A lysine on one of the target's helices lay within reach of two helices of the binder, in a site crowded with other lysines and arginines. The target was a GIY-YIG domain-containing protein from an unclassified Aquimarina, possibly a single domain of it, and the binder was an 84-residue minibinder. All complexes were modelled, and every binding outcome was predicted from them rather than measured.

Target sequence: MLSKLKKAVDNKGVYDLIIKNADDLEQAYVGQSKNIFKRMQRHFGKSGKLKSAQEVIQGVTHKMAGSTKAEREIYEQFIIAEKYGGVIKDKSIFKKLLNKVNPVGGRYDLNSVGGLRKFKQKAREIAEKYNLPKEYQQINLN

Starting binder sequence: MSPVEALKLRLLNSSPEEVKEIVKEIKEVAEEMIESGEVVVDDVFDSAEDLEEALEEGDKVSFSRVALNLSKFYVELLELRAKR

Co-folded model of the target and the binder:
Amino acid sequence: MLSKLKKAVDNKGVYDLIIKNADDLEQAYVGQSKNIFKRMQRHFGKSGKLKSAQEVIQGVTHKMAGSTKAEREIYEQFIIAEKYGGVIKDKSIFKKLLNKVNPVGGRYDLNSVGGLRKFKQKAREIAEKYNLPKEYQQINLN
Amino acid sequence: MSPVEALKLRLLNSSPEEVKEIVKEIKEVAEEMIESGEVVVDDVFDSAEDLEEALEEGDKVSFSRVALNLSKFYVELLELRAKR
Repeated sequence: MLSKLKKAVDNKGVYDLIIKNADDLEQAYVGQSKNIFKRMQRHFGKSGKLKSAQEVIQGVTHKMAGSTKAEREIYEQFIIAEKYGGVIKDKSIFKKLLNKVNPVGGRYDLNSVGGLRKFKQKAREIAEKYNLPKEYQQINLN
Repeated sequence: MSPVEALKLRLLNSSPEEVKEIVKEIKEVAEEMIESGEVVVDDVFDSAEDLEEALEEGDKVSFSRVALNLSKFYVELLELRAKR
């Protein structure tokens, strides 16, 4: 009973946001936190990167109660890679994805076939563990 | 050595208590910059929180990466402050 209640209030997870910015362009931001709602609130607050967003087109939260930071970083990167089409070093993604760093930098070599395969396998194991999507269709932002 | 690399090395070579004091200083500067107007500082706060969580979990890989990230965001913030 107590562990069930603790899971109910545990806000560890990953969030996946698509917003319409002040110029009517679509932008995405994927993040992780020990408290995803507090962190999202900061993004939309006075000094956050999303303070000028006109609309939240998509706001998906993936709760990962009891997760480690590593698990959340891996799943965060999985969404960046699979849904939004790349690693942050790709110049084309910098225009529409607000993420400035790769969450799994130093853990996986995403530029090698073996590193990418190990990363994807681990990310899918984490998705299974937390009952999260294991596949994404890549999308294009306007 | 660049200011980013210097701060990263300072964080990597600090005790947990020293890391907490450095994070406190960084947060205080970020809060001061909020008071002065249209400054985006959520990456600084986010990285500071992530650094402390990596420290608590003993995740040295995450700590090193987040220390670099925090250093980049904080140096950028200090450069912005200097232009005012």

That lysine was Lys69. The binder's acidic third helix ran past it and the target's Arg39, Arg42 and Lys49, while the fourth helix faced the target loop from Lys100 to Arg107. Each mutant was made by substitution in the working design, the best binder up to that point.

The first mutant changed glutamate 57 to proline. The glutamate had rested against the target's Thr68 and hydrogen bonded to the Lys69 backbone. The modelled interface deteriorated. Proline made no lasting contact, and the salt bridge from binder Asp59 to target Arg107 also disappeared, perhaps because proline disturbed the helix end.

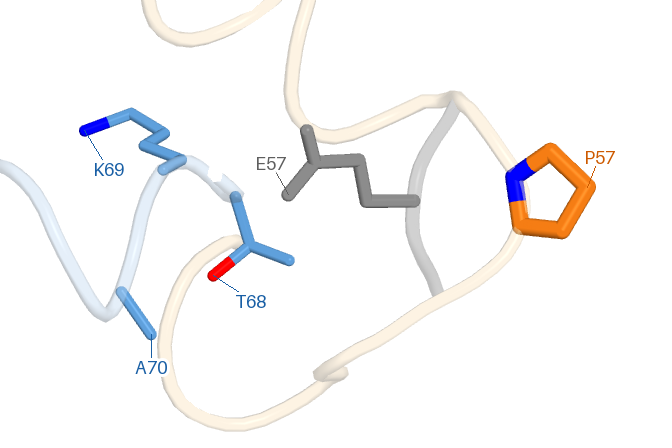
Glutamate 57 to proline near target Thr68, Lys69 and Ala70, with the old side chain gray, the new one orange and target residues blue. Dashes in these pictures mark polar contacts in a single prediction; the text follows the consensus of the predictions, so the two can differ.

Valine 39 to proline was combined with glutamate 49 to aspartate. The valine had grazed target Ser47 and Lys51, and the glutamate had formed salt bridges with Arg39 and Arg42. Predicted binding was essentially unchanged. Proline still brushed Ser47, and the shorter acid kept only Arg42, which apparently sufficed.

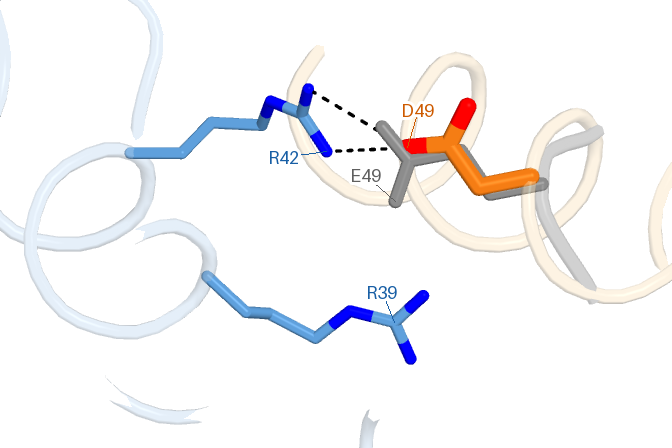
Glutamate 49 to aspartate beside target Arg39 and Arg42.

Aspartate 42 to tyrosine replaced a residue that paired with the target's Lys49 and hydrogen bonded to its backbone and to His43. A large predicted loss followed. Tyrosine lay against Arg42, Ser47 and Gly48 without those polar bonds, and neighbouring contacts shifted. The ring probably could not replace a compact, charged anchor.

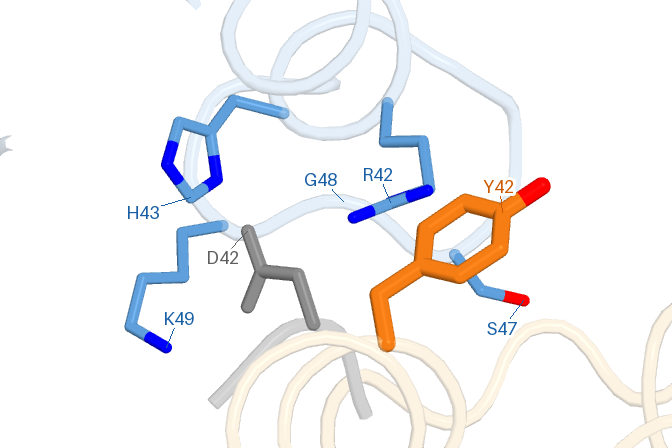
Aspartate 42 to tyrosine among target Arg42, His43, Ser47, Gly48 and Lys49.

Valine 61 to threonine altered a side chain lying against target Arg107. The mutant scored level with the working design. Threonine, similar in shape, kept the contact.

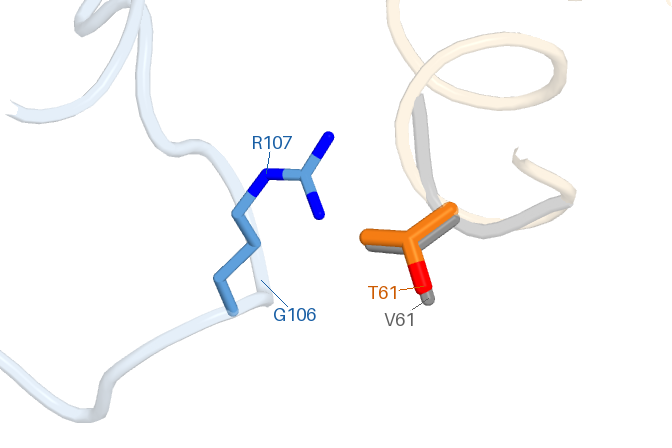
Valine 61 to threonine near target Gly106 and Arg107.

Aspartate 59 to lysine reversed the charge of the loop residue paired with target Arg107. This was predicted to impair binding. Lysine found no stable partner, and binder Val61, Ser62 and Asn69 lost contacts, suggesting that the salt bridge had helped seat the fourth helix.

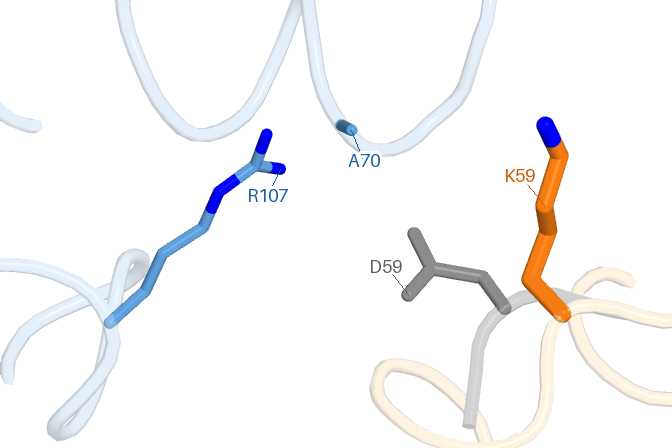
Aspartate 59 to lysine near target Ala70 and Arg107.

Aspartate 50 to glutamine changed a residue that bridged to target Arg39, hydrogen bonded to Gln32 and leaned on Lys69. The modelled interface deteriorated sharply. Glutamine bonded to Lys69 but left Arg39 and Gln32, and binder Asp46, Val61 and Asn69 also lost contacts. Both the missing charge and the added length may have contributed.

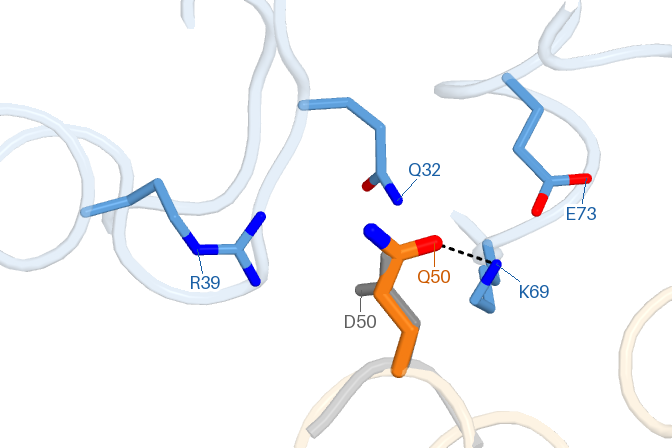
Aspartate 50 to glutamine among target Gln32, Arg39, Lys69 and Glu73.

Glutamate 57 to threonine returned to the position contacting target Thr68 and the Lys69 backbone. It scored below the working design. Like proline, threonine made no persistent contact, so the loss of glutamate's reach and hydrogen bond could explain both results.

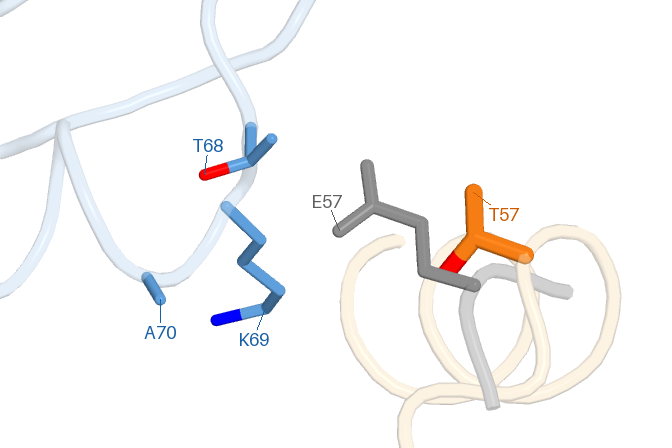
Glutamate 57 to threonine near target Thr68, Lys69 and Ala70.

Arginine 65 to leucine removed a side chain that paired with target Glu73 and bonded to the backbone of Pro103 and Gly105, while lying near the positive Lys69 and Arg107. No clear predicted change resulted. Leucine touched only Gly105, and relief of repulsion may have offset the lost bonds.

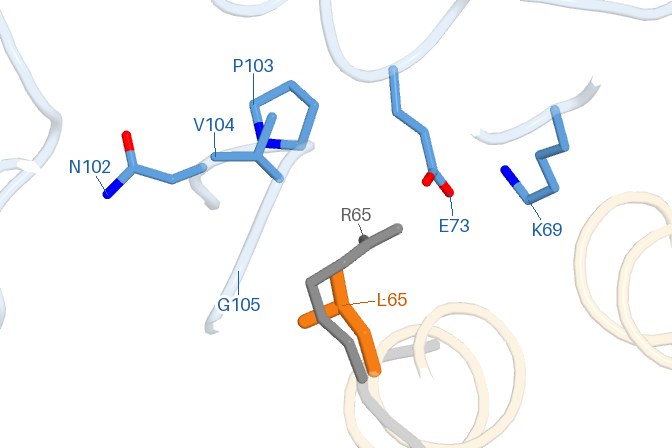
Arginine 65 to leucine near target Lys69, Glu73, Pro103 and Gly105.

Aspartate 50 to asparagine neutralised the partner of target Arg39 and Gln32 with little change in size. The result was a predicted loss. Asparagine hydrogen bonded to both and still touched Lys69, but could not form the salt bridge. The charge therefore seemed to matter, while the preserved geometry might explain why asparagine cost less than glutamine.

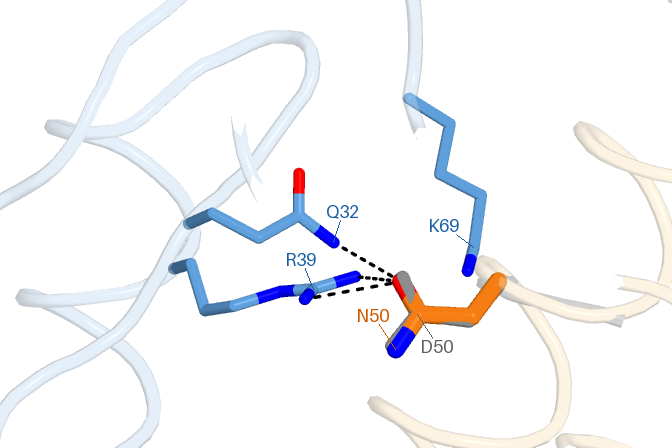
Aspartate 50 to asparagine beside target Gln32, Arg39 and Lys69.

Valine 41 to isoleucine enlarged a residue whose backbone bonded to that of target Ser47. The modelled interface held steady. The bond survived, and new packing on Ser47 was perhaps balanced by contacts lost from binder Ile34 and Val40.

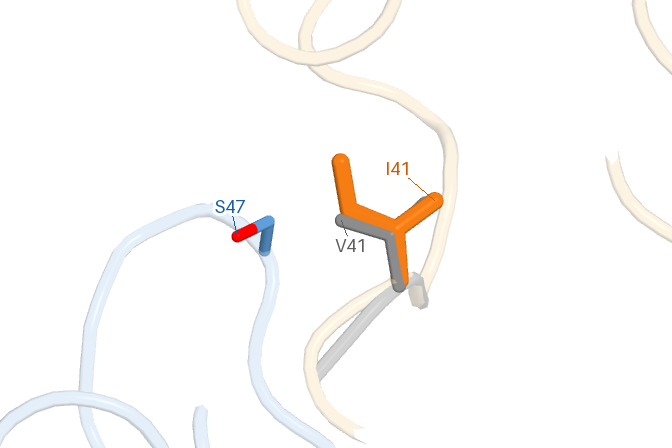
Valine 41 to isoleucine beside target Ser47.

Arginine 65 to tyrosine revisited the position between target Glu73 and the Pro103 loop. The modelled interface improved, and this mutant became the working design. Tyrosine hydrogen bonded to Glu73 and the Pro103 backbone and lay along Pro103, Val104 and Gly105. Like leucine it shed the positive charge, but it also supplied polar bonds and a broad surface, which probably made the difference.

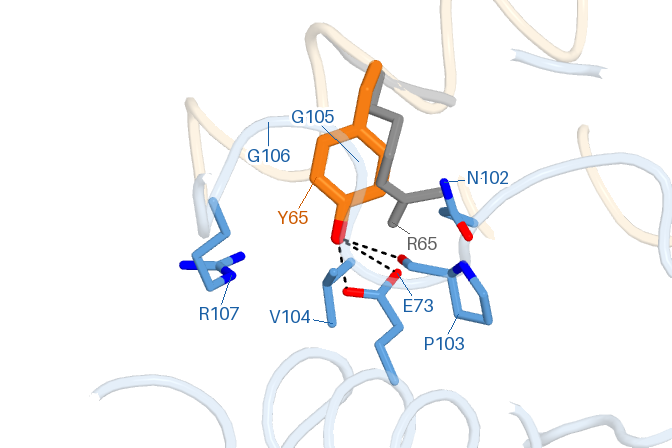
Arginine 65 to tyrosine beside target Glu73 and the loop from Asn102 to Arg107.

Glutamate 53 to tryptophan was paired with glutamate 56 to glutamine. The former had bridged to target Arg72 and touched Lys34 and Lys69, and the latter had bridged to Lys34. The pair scored about the same as the working design. Tryptophan spread over Ser33, Lys34, Arg39 and Lys69, and glutamine hydrogen bonded to Lys34, possibly compensating for the lost charges.

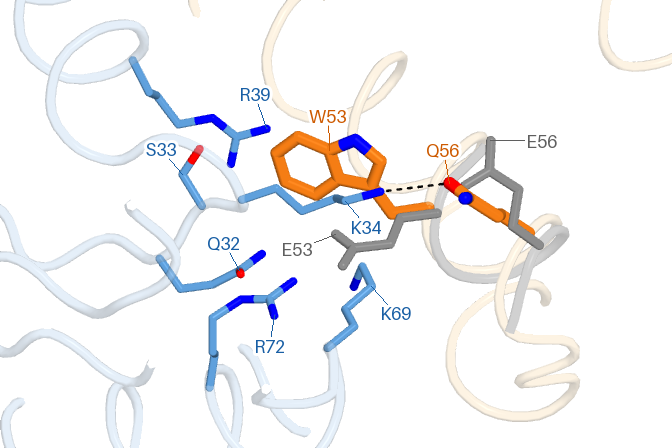
Glutamate 53 to tryptophan and glutamate 56 to glutamine near target Ser33, Lys34, Arg39, Lys69 and Arg72.

Valine 66 to threonine placed a hydroxyl on a residue that had only skimmed target Lys69 and Glu73. This gave a predicted gain and was carried forward. Threonine hydrogen bonded to Lys69, which apparently outweighed the loss of binder Ser62's bond to Glu73 and Tyr65's hold on Pro103.

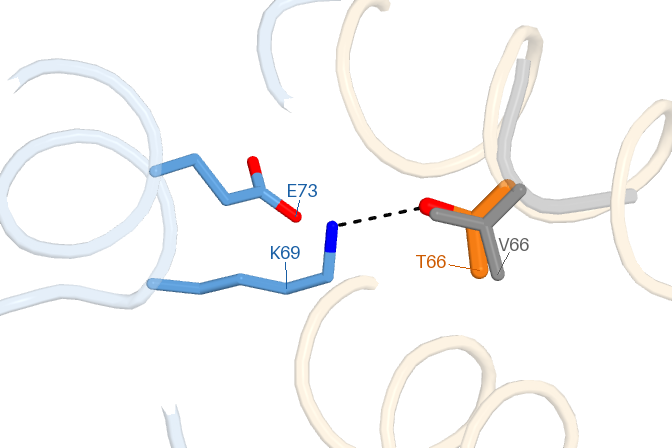
Valine 66 to threonine beside target Lys69 and Glu73.

Aspartate 46 to threonine removed salt bridges to target Arg39 and Arg42. Predicted binding hardly moved. Threonine kept the backbone bond and packing with Arg39 and hydrogen bonded to Arg42, while binder contacts around target Lys46 and Ser47 rearranged. Neighbouring acids may have made this charge dispensable.

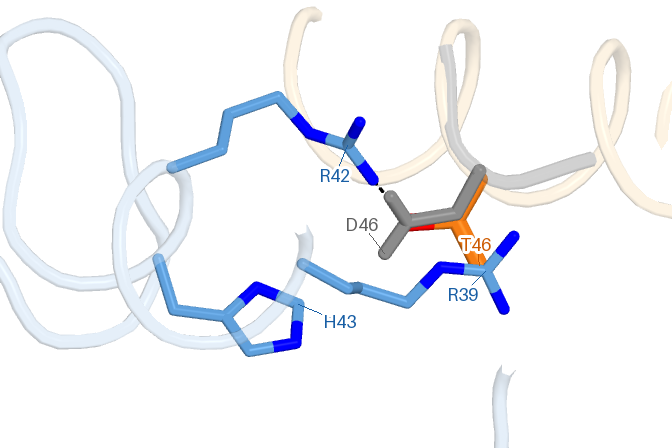
Aspartate 46 to threonine near target Arg39, Arg42 and His43.

Phenylalanine 45 to proline was made together with alanine 54 to leucine. The phenylalanine had rested on target Arg42, and the alanine had scarcely reached Lys69. The mutant scored far below the working design, and the binder could no longer be placed reliably. Proline may have broken the helix, or leucine crowded Lys69, but their effects could not be separated.

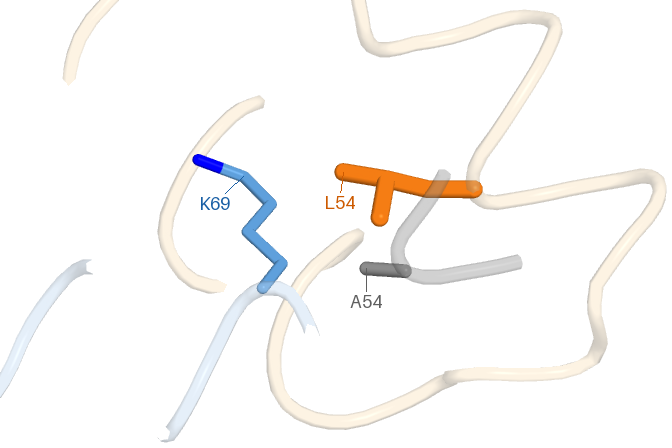
Alanine 54 to leucine near target Lys69.

Phenylalanine 45 to methionine, at the same Arg42 contact, was joined by serine 47 to phenylalanine, where the serine had had no regular partner. The pair was predicted to improve binding, and both substitutions were retained. Methionine stayed on Arg42, and the new ring met target Val101, plausibly adding hydrophobic contact, although neither was tested alone. Binder Glu35 also paired with target Lys46, and the backbone of Ile34 and Gly37 bonded to target Ser47, but these contacts had appeared before without benefit.

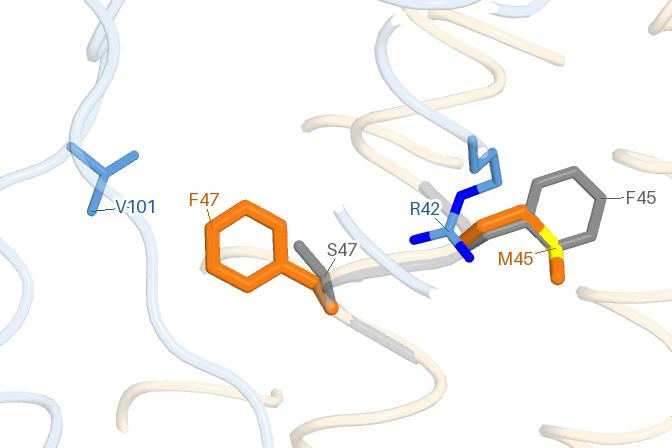
Phenylalanine 45 to methionine and serine 47 to phenylalanine with target Arg42 and Val101.

Serine 36 to threonine modified a residue at the fringe of target Ser47. The modelled interface neither improved nor deteriorated, and the contact remained marginal.

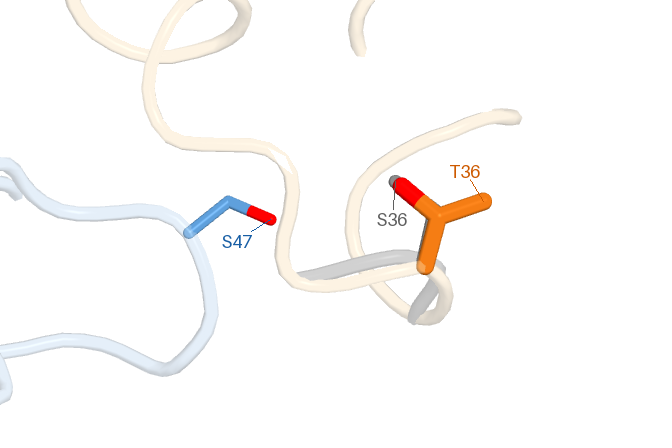
Serine 36 to threonine near target Ser47.

Serine 36 to valine, at that same fringe, accompanied glutamate 56 to arginine, which replaced the salt-bridge partner of target Lys34. The combination brought a predicted loss. Neither new residue held the target, and binder residues 34, 35 and 37 lost bonds to Lys46 and Ser47. Repulsion from Lys34 was a plausible cause, but valine may have shared responsibility.

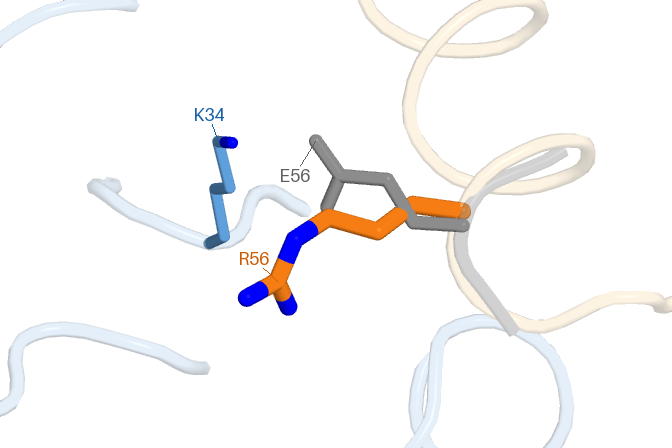
Glutamate 56 to arginine near target Lys34.

Glutamate 53 to proline removed the side chain that touched target Lys34 and Lys69 and bridged to Arg72. The mutant scored on a par with the working design. Proline kept only the Lys69 contact, suggesting, as tryptophan had, that this salt bridge contributed little. The contacts did not explain why a helical proline was tolerated.

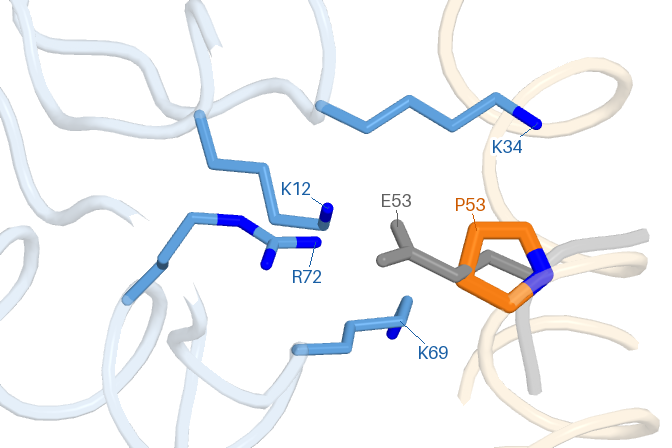
Glutamate 53 to proline among target Lys12, Lys34, Lys69 and Arg72.

The best design overall combined arginine 65 to tyrosine, valine 66 to threonine, phenylalanine 45 to methionine and serine 47 to phenylalanine. It scored far above the starting binder, with a confidently modelled interface. In it, Tyr65 bonded to the backbone of target Asn102 and lay on Gly105 and Gly106.

Final binder sequence: MSPVEALKLRLLNSSPEEVKEIVKEIKEVAEEMIESGEVVVDDVMDFAEDLEEALEEGDKVSFSYTALNLSKFYVELLELRAKR

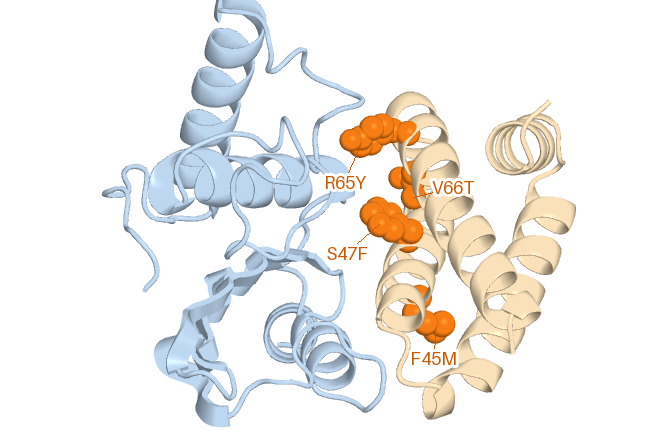
The final complex, with the target pale blue, the binder pale orange and side chains differing from the start as orange spheres.

Overall, the predictions favoured a binder with well-placed acids: Asp42 at target His43 and Lys49, Asp50 at Gln32 and Arg39, Glu57 reaching the Lys69 backbone, and Asp59 at Arg107. They also favoured a neutral, hydrogen-bonding aromatic at binder position 65, a small hydroxyl side chain at 66 facing Lys69 and, as a pair, hydrophobic residues at 45 and 47 against Arg42 and Val101. Positions 41, 49 and 61 accepted conservative substitutions, and 46 and 53 could give up their charge. The models argued against bulk in place of Asp42, neutral amides at 50, short side chains at 57 and a positive charge at 59. With less certainty, since each came with a second substitution, they also disfavoured arginine at 56 and proline at 45.